Fitting a helical minibinder to a DUF423 domain-containing protein

A broad, greasy surface offers few hydrogen bonds to hold a partner in register, so a binder has to recognize it largely by shape. This site, on a DUF423 domain-containing protein from unclassified Ignavibacteria, poses that problem: its helices display aromatic and aliphatic side chains, with a few lysines and histidines at the ends. Every structure and binding outcome described here is computed rather than measured.

Target sequence: MAHYKKWIFIGGFFGFTGVALGAFGAHIISGKIPENLYDAYKTGILYHLIHSVIIIAIGFSSSKDFNTSAFYFSIGIILFSFSLYIYSLTGNTSFTIITPFGGVSFLLGWITLMWKAISKR

Starting binder, 67 residues in three helices: WFDDFLDDDDFMDDLIKLTKEDFEIMFDLMEKFLDENGDDDDPKTKFAKGALKALKDVVDTLFDKAN

Predicted starting complex, target first:
Amino acid sequence: MAHYKKWIFIGGFFGFTGVALGAFGAHIISGKIPENLYDAYKTGILYHLIHSVIIIAIGFSSSKDFNTSAFYFSIGIILFSFSLYIYSLTGNTSFTIITPFGGVSFLLGWITLMWKAISKR
Amino acid sequence: WFDDFLDDDDFMDDLIKLTKEDFEIMFDLMEKFLDENGDDDDPKTKFAKGALKALKDVVDTLFDKAN
């Protein structure tokens, strides 16, 4: 499978899981955990879905120039959103240590995106 | 440099595998949450458990065909 199609697959899978986890949150989790934990879960969903779309967009560009950004966005979802899901569902605050590193990964994704856009000239 | 590393097919396949492993962790947590907070006699709980099983089967099939 070509690399740009692999990014479409990864982004599509994150989109798919984001919808599934969102539905689980709204219908199963809501009202069964403290409000602050559910707010963390919803924040995880928001960042998960937004960045899945960007990964897909990079895949459709068919350009290797943005692969670094797609990687950082993927790592961001894994570290930021999933740590918030684990925190919200278990109450284990140890995983919240990981969340800022996911946020940094998202920021690196956006910075490298802009850098590569300028450098392509 | 880092872009050349990302061009490696083995690295990309490992990233795809990692995304499946993350879902499997979340699937286990979702299932555990239902077991701890759901009433097995409640139709809503039964539907959610069936939906999770179907979801995992779809994911497993999708990743088998991607290889």

Target residues are labelled as such, and all others belong to the binder. Each design is made from, and compared with, the best design so far.

1. L6Q replaces a helix 1 leucine lying against target N67, T68 and F71, while F23W enlarges a helix 2 ring touching target F13 and T17. Computed binding goes up, and both are kept. Q6 hydrogen-bonds to the backbone of target K64, and W23 additionally reaches target A20. Either a better polar match or wider packing could be responsible.

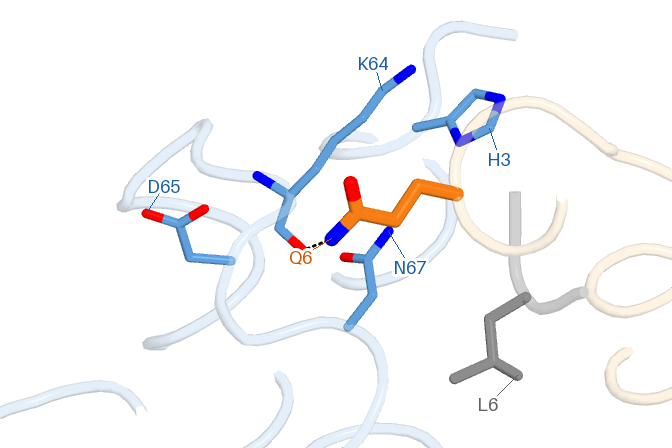
L6Q near target H3, K64 and N67 (blue), with the old side chain gray, the new one orange and the old binder laid onto the new pose. Each close-up shows one of several predicted models, with close polar atoms joined by dashes; a bond that most other predictions lack is treated as absent in the text.

2. M30E and F33K put charges on helix 2, where M30 touches target L21 and F24, and F33 nestles among target F24, I28, I29, K32, I33 and L89. The predicted loss is large, and both are discarded. No reliable complex emerges, plausibly because burying charge among these mostly hydrophobic residues is costly.

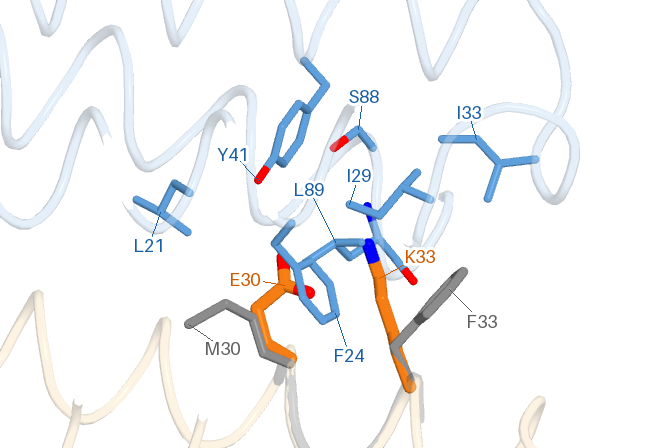
M30E and F33K laid onto the earlier pose, near target L21, F24, I29 and L89.

3. L15F enlarges a helix 2 residue touching target W7, I10 and S74, and W23G removes the ring against target F13, T17 and A20. The calculation favors the pair, which carries forward. F15 adds target F71 and I75, while G23 only grazes the surface. F15 probably fills its hollow better, and a ring at 23 appears dispensable.

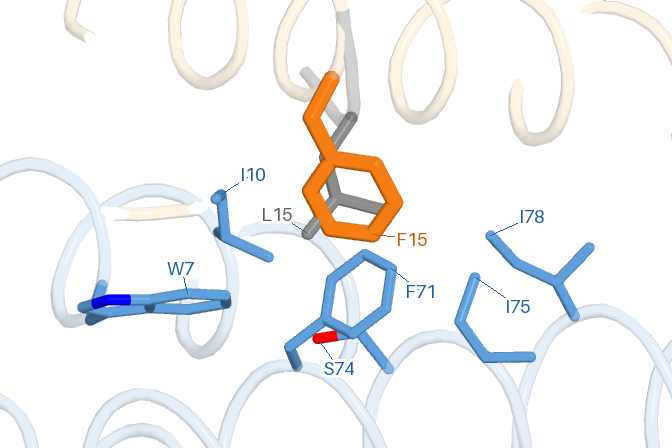
L15F among target W7, I10, F71, S74 and I75.

4. E24L and G38E change residues without lasting target contacts, and F33Y adds a hydroxyl to the ring beside target F24 and L89. The result is a predicted gain, so all three stay. Y33 keeps the hydrophobic contacts, L24 remains unengaged, and loop residue E38 forms a salt bridge with target K32, a plausible source of the gain.

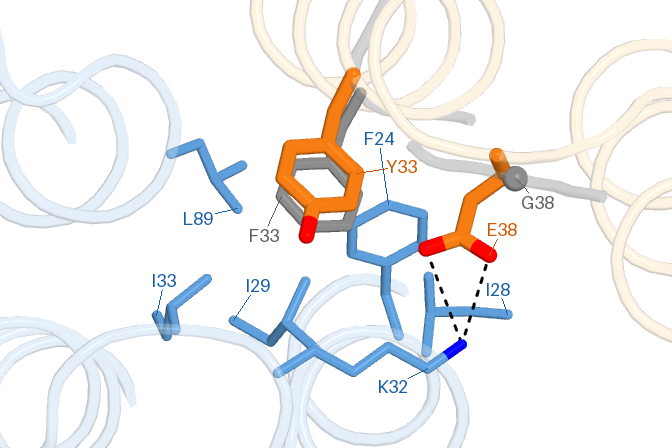
F33Y and G38E near target F24, I28, K32 and L89.

5. M12W enlarges a helix 2 residue against target H3, K6 and W7, while L34I reshapes one touching target F24 and I28. Computed binding goes down sharply, and neither is kept. W12 hydrogen-bonds to target H3, but D9 loses its links to target H3 and K6, and I34 loses target I28. The indole may crowd out useful polar pairings.

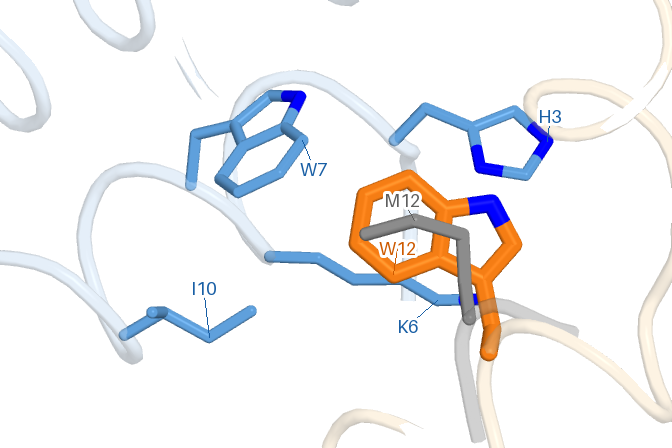
M12W beside target H3, K6, W7 and I10.

6. K20A trims a lysine that brushes target F13, and E38Q neutralizes the partner of target K32. The design is strongly disfavored by the calculation and set aside. A20 remains marginal, and Q38 holds target K32 through a hydrogen bond. Losing the charge pair is a likely cause, although K20A may contribute.

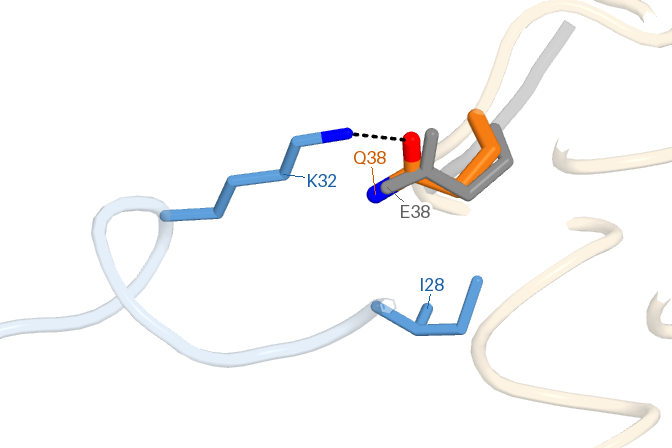
E38Q beside target I28 and K32.

7. Q6Y replaces a glutamine now hydrogen-bonded to target H3 and T68, and F63I removes a helix 3 ring from target F9 and F13. A large predicted loss rules out the pair. Y6 keeps the backbone bond with target H3 but not the bond to target T68, and I63 has no stable contact, suggesting that it reaches less far than phenylalanine.

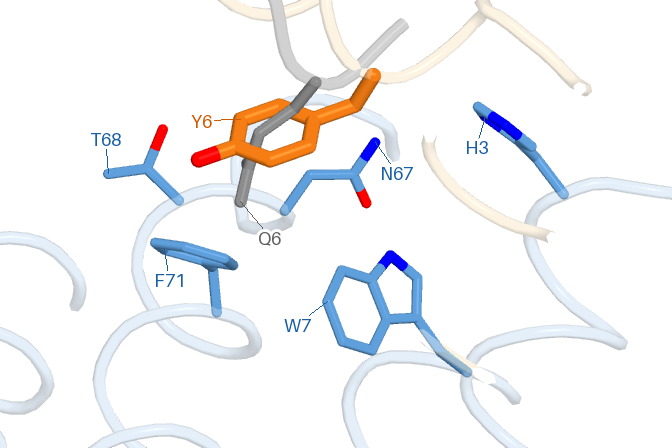
Q6Y near target H3, N67, T68 and F71.

8. D13E lengthens the acid paired with target K6, and D22L replaces an acid against target F82. Computed binding is essentially unchanged, and neither is adopted. E13 preserves the salt bridge and L22 adds target I78, so an extra hydrophobic contact does not guarantee improvement.

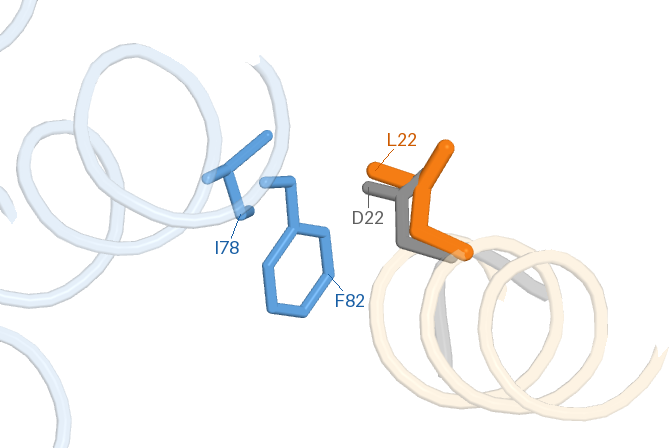
D22L beside target I78 and F82.

9. D7G alters a residue with a backbone hydrogen bond to target H3, F15Y modifies the ring between target W7 and I75, and L29F enlarges a leucine against target Y85, I86 and L89. The calculation heavily disfavors the trio, which is dropped. With no dependable pose, contacts cannot explain why. Glycine might loosen helix 1, or a larger side chain might clash.

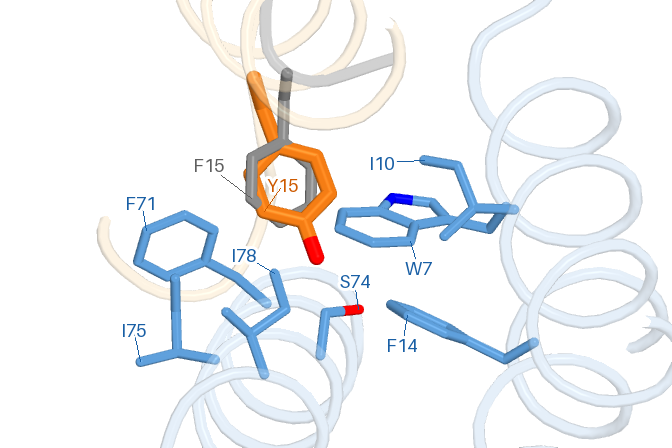
F15Y laid onto the earlier pose, among target W7, F71, S74 and I75.

10. D22A removes the acid against target F82, and L55Y puts a ring on helix 3 where leucine touches target F16. This brings a predicted gain, and both are retained. A22 adds target I78, and Y55 adds target A20. Since design 8 also removes this acid without benefit, alanine's small size or the new ring may be what counts.

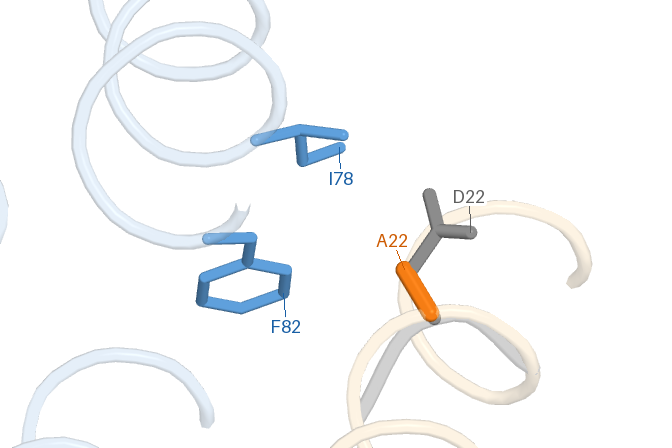
D22A beside target I78 and F82.

11. M26L changes a helix 2 methionine spanning target L21, F82, Y85 and I86, and Y55F strips the hydroxyl from the ring against target F16 and A20. Computed binding goes down, so both are rejected. F55 keeps its partners, whereas L26 loses target L21 and I86, which suggests that methionine's flexible reach matters.

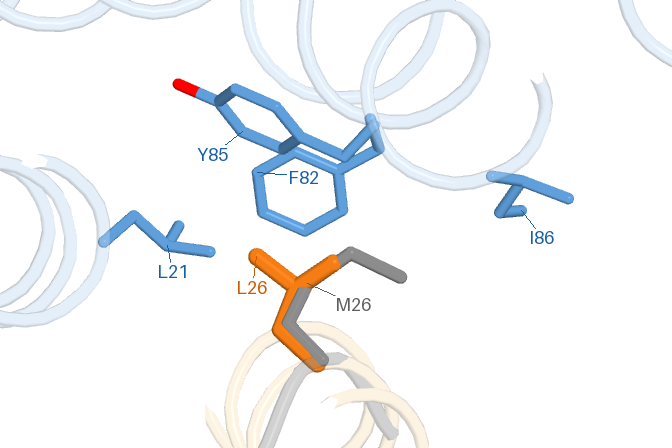
M26L among target L21, F82, Y85 and I86.

12. K20M replaces the lysine skimming target F13, and M26R places a charge in the cluster around target L21 and F82. The predicted loss is large, and neither survives. M20 meets target F9 and F13, and R26 hydrogen-bonds to the backbone of target I78, but A22 loses its contacts. Burying arginine probably costs more than that bond repays.

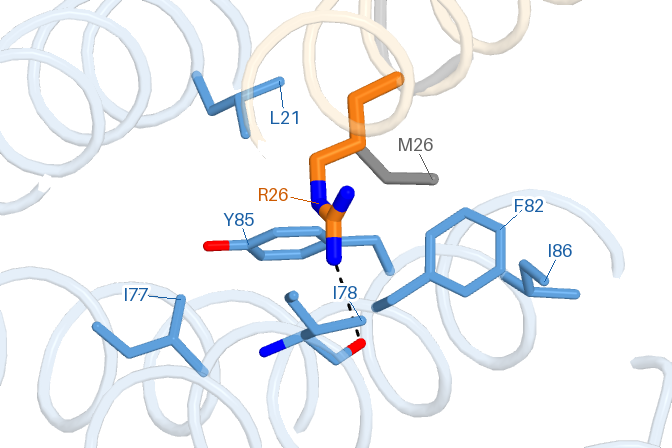
M26R near target L21, I78, F82 and Y85.

13. D7A removes an acid currently paired with target K64, and F15Y again modifies the ring between target W7 and I75. Computed binding holds level, and the best design so far stands. A7 scarcely reaches the target, while Y15 hydrogen-bonds to target S74 and the backbone of target I75. Tyrosine seems tolerated, pointing to D7G or L29F as the trouble in design 9.

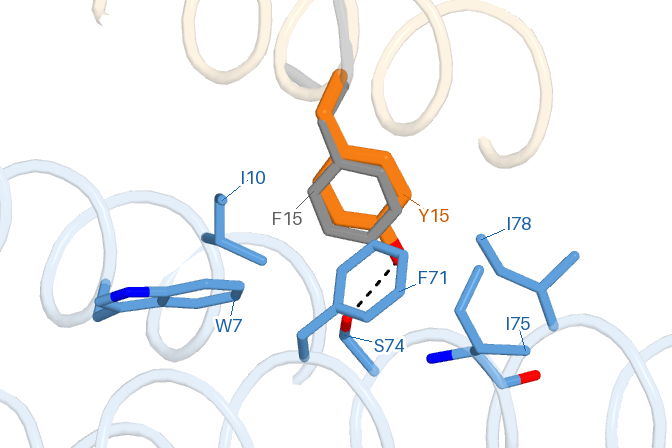
F15Y among target W7, F71, S74 and I75.

14. F15T shrinks that same ring to a small polar group, and I16W enlarges its neighbor against target K6, F9 and I10. Computed binding falls steeply, and both are abandoned. T15 loses target F71, S74 and I75, while W16 finds no new partners. An emptied hollow is a likely cause, though tryptophan's bulk may also interfere.

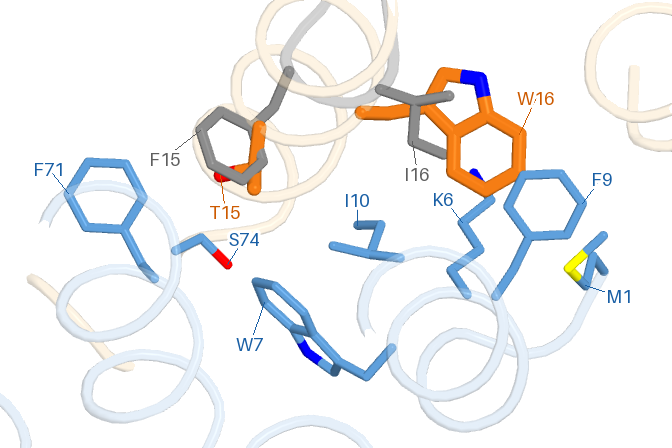
F15T and I16W near target K6, W7, F9, I10 and F71.

15. T19I removes a helix 2 hydroxyl beside target F13 and F14, while V59T introduces one on helix 3 beside target F13 and F16. The pair is favored by the calculation and kept. I19 adds target I10, which F15 gives up, and T59 loses target F16. Isoleucine plausibly suits these nonpolar surroundings better, though its effect is not isolated.

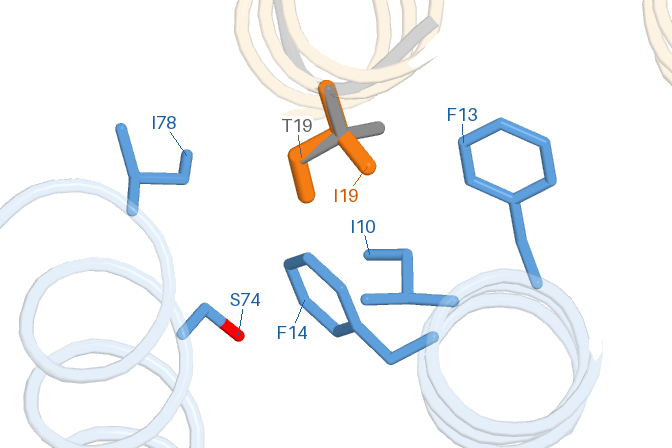
T19I near target I10, F13 and F14.

16. F2L removes a helix 1 ring from target T68 and F71, and D7E lengthens an acid now only grazing target H3 and K64. The calculation shows no clear change, and neither is taken up. Neither new residue holds a contact, suggesting that these peripheral side chains contribute little.

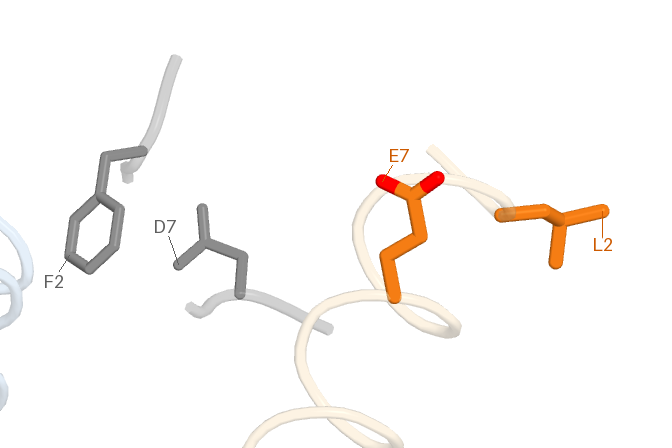
F2L and D7E, with the old binder laid onto the new pose and no target residue close enough to draw.

The best overall is design 15, with a large predicted gain over the start. It carries L6Q, L15F, T19I, D22A, F23G, E24L, F33Y, G38E, L55Y and V59T.

Final sequence: WFDDFQDDDDFMDDFIKLIKEAGLIMFDLMEKYLDENEDDDDPKTKFAKGALKAYKDVTDTLFDKAN

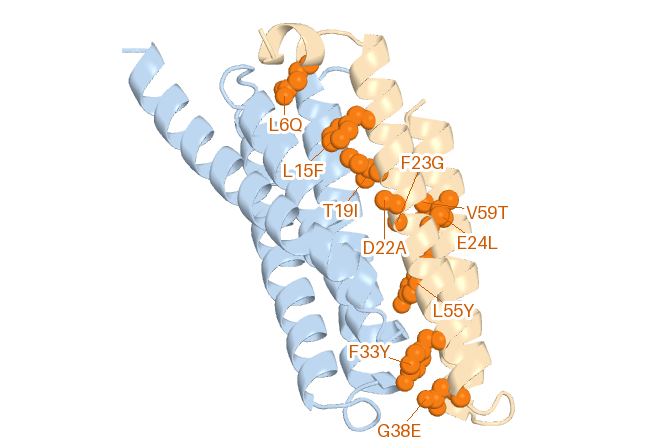
The final complex, with the target pale blue, the binder pale orange and side chains that differ from the start as orange spheres.

The predictions favor a continuous hydrophobic stripe along binder helix 2, sized to each part of the target. That means an aromatic ring at 15, an aliphatic residue at 19, a small one at 22, flexible methionines at 26 and 30, and another ring at 33. On helix 3, rings at 55 and 63 cover target F16, F9 and F13. Polar partners belong at the ends, with Q6 near target T68, acids at 9 and 13 facing target K6, and an acid at 38 facing target K32.

Because the substitutions come in groups, these individual preferences are inferences. The calculation disfavors designs that put charge at 26, 30 or 33, shorten the side chains at 15, 26 or 63, add tryptophan at 12 or 16, or neutralize the acid at 38.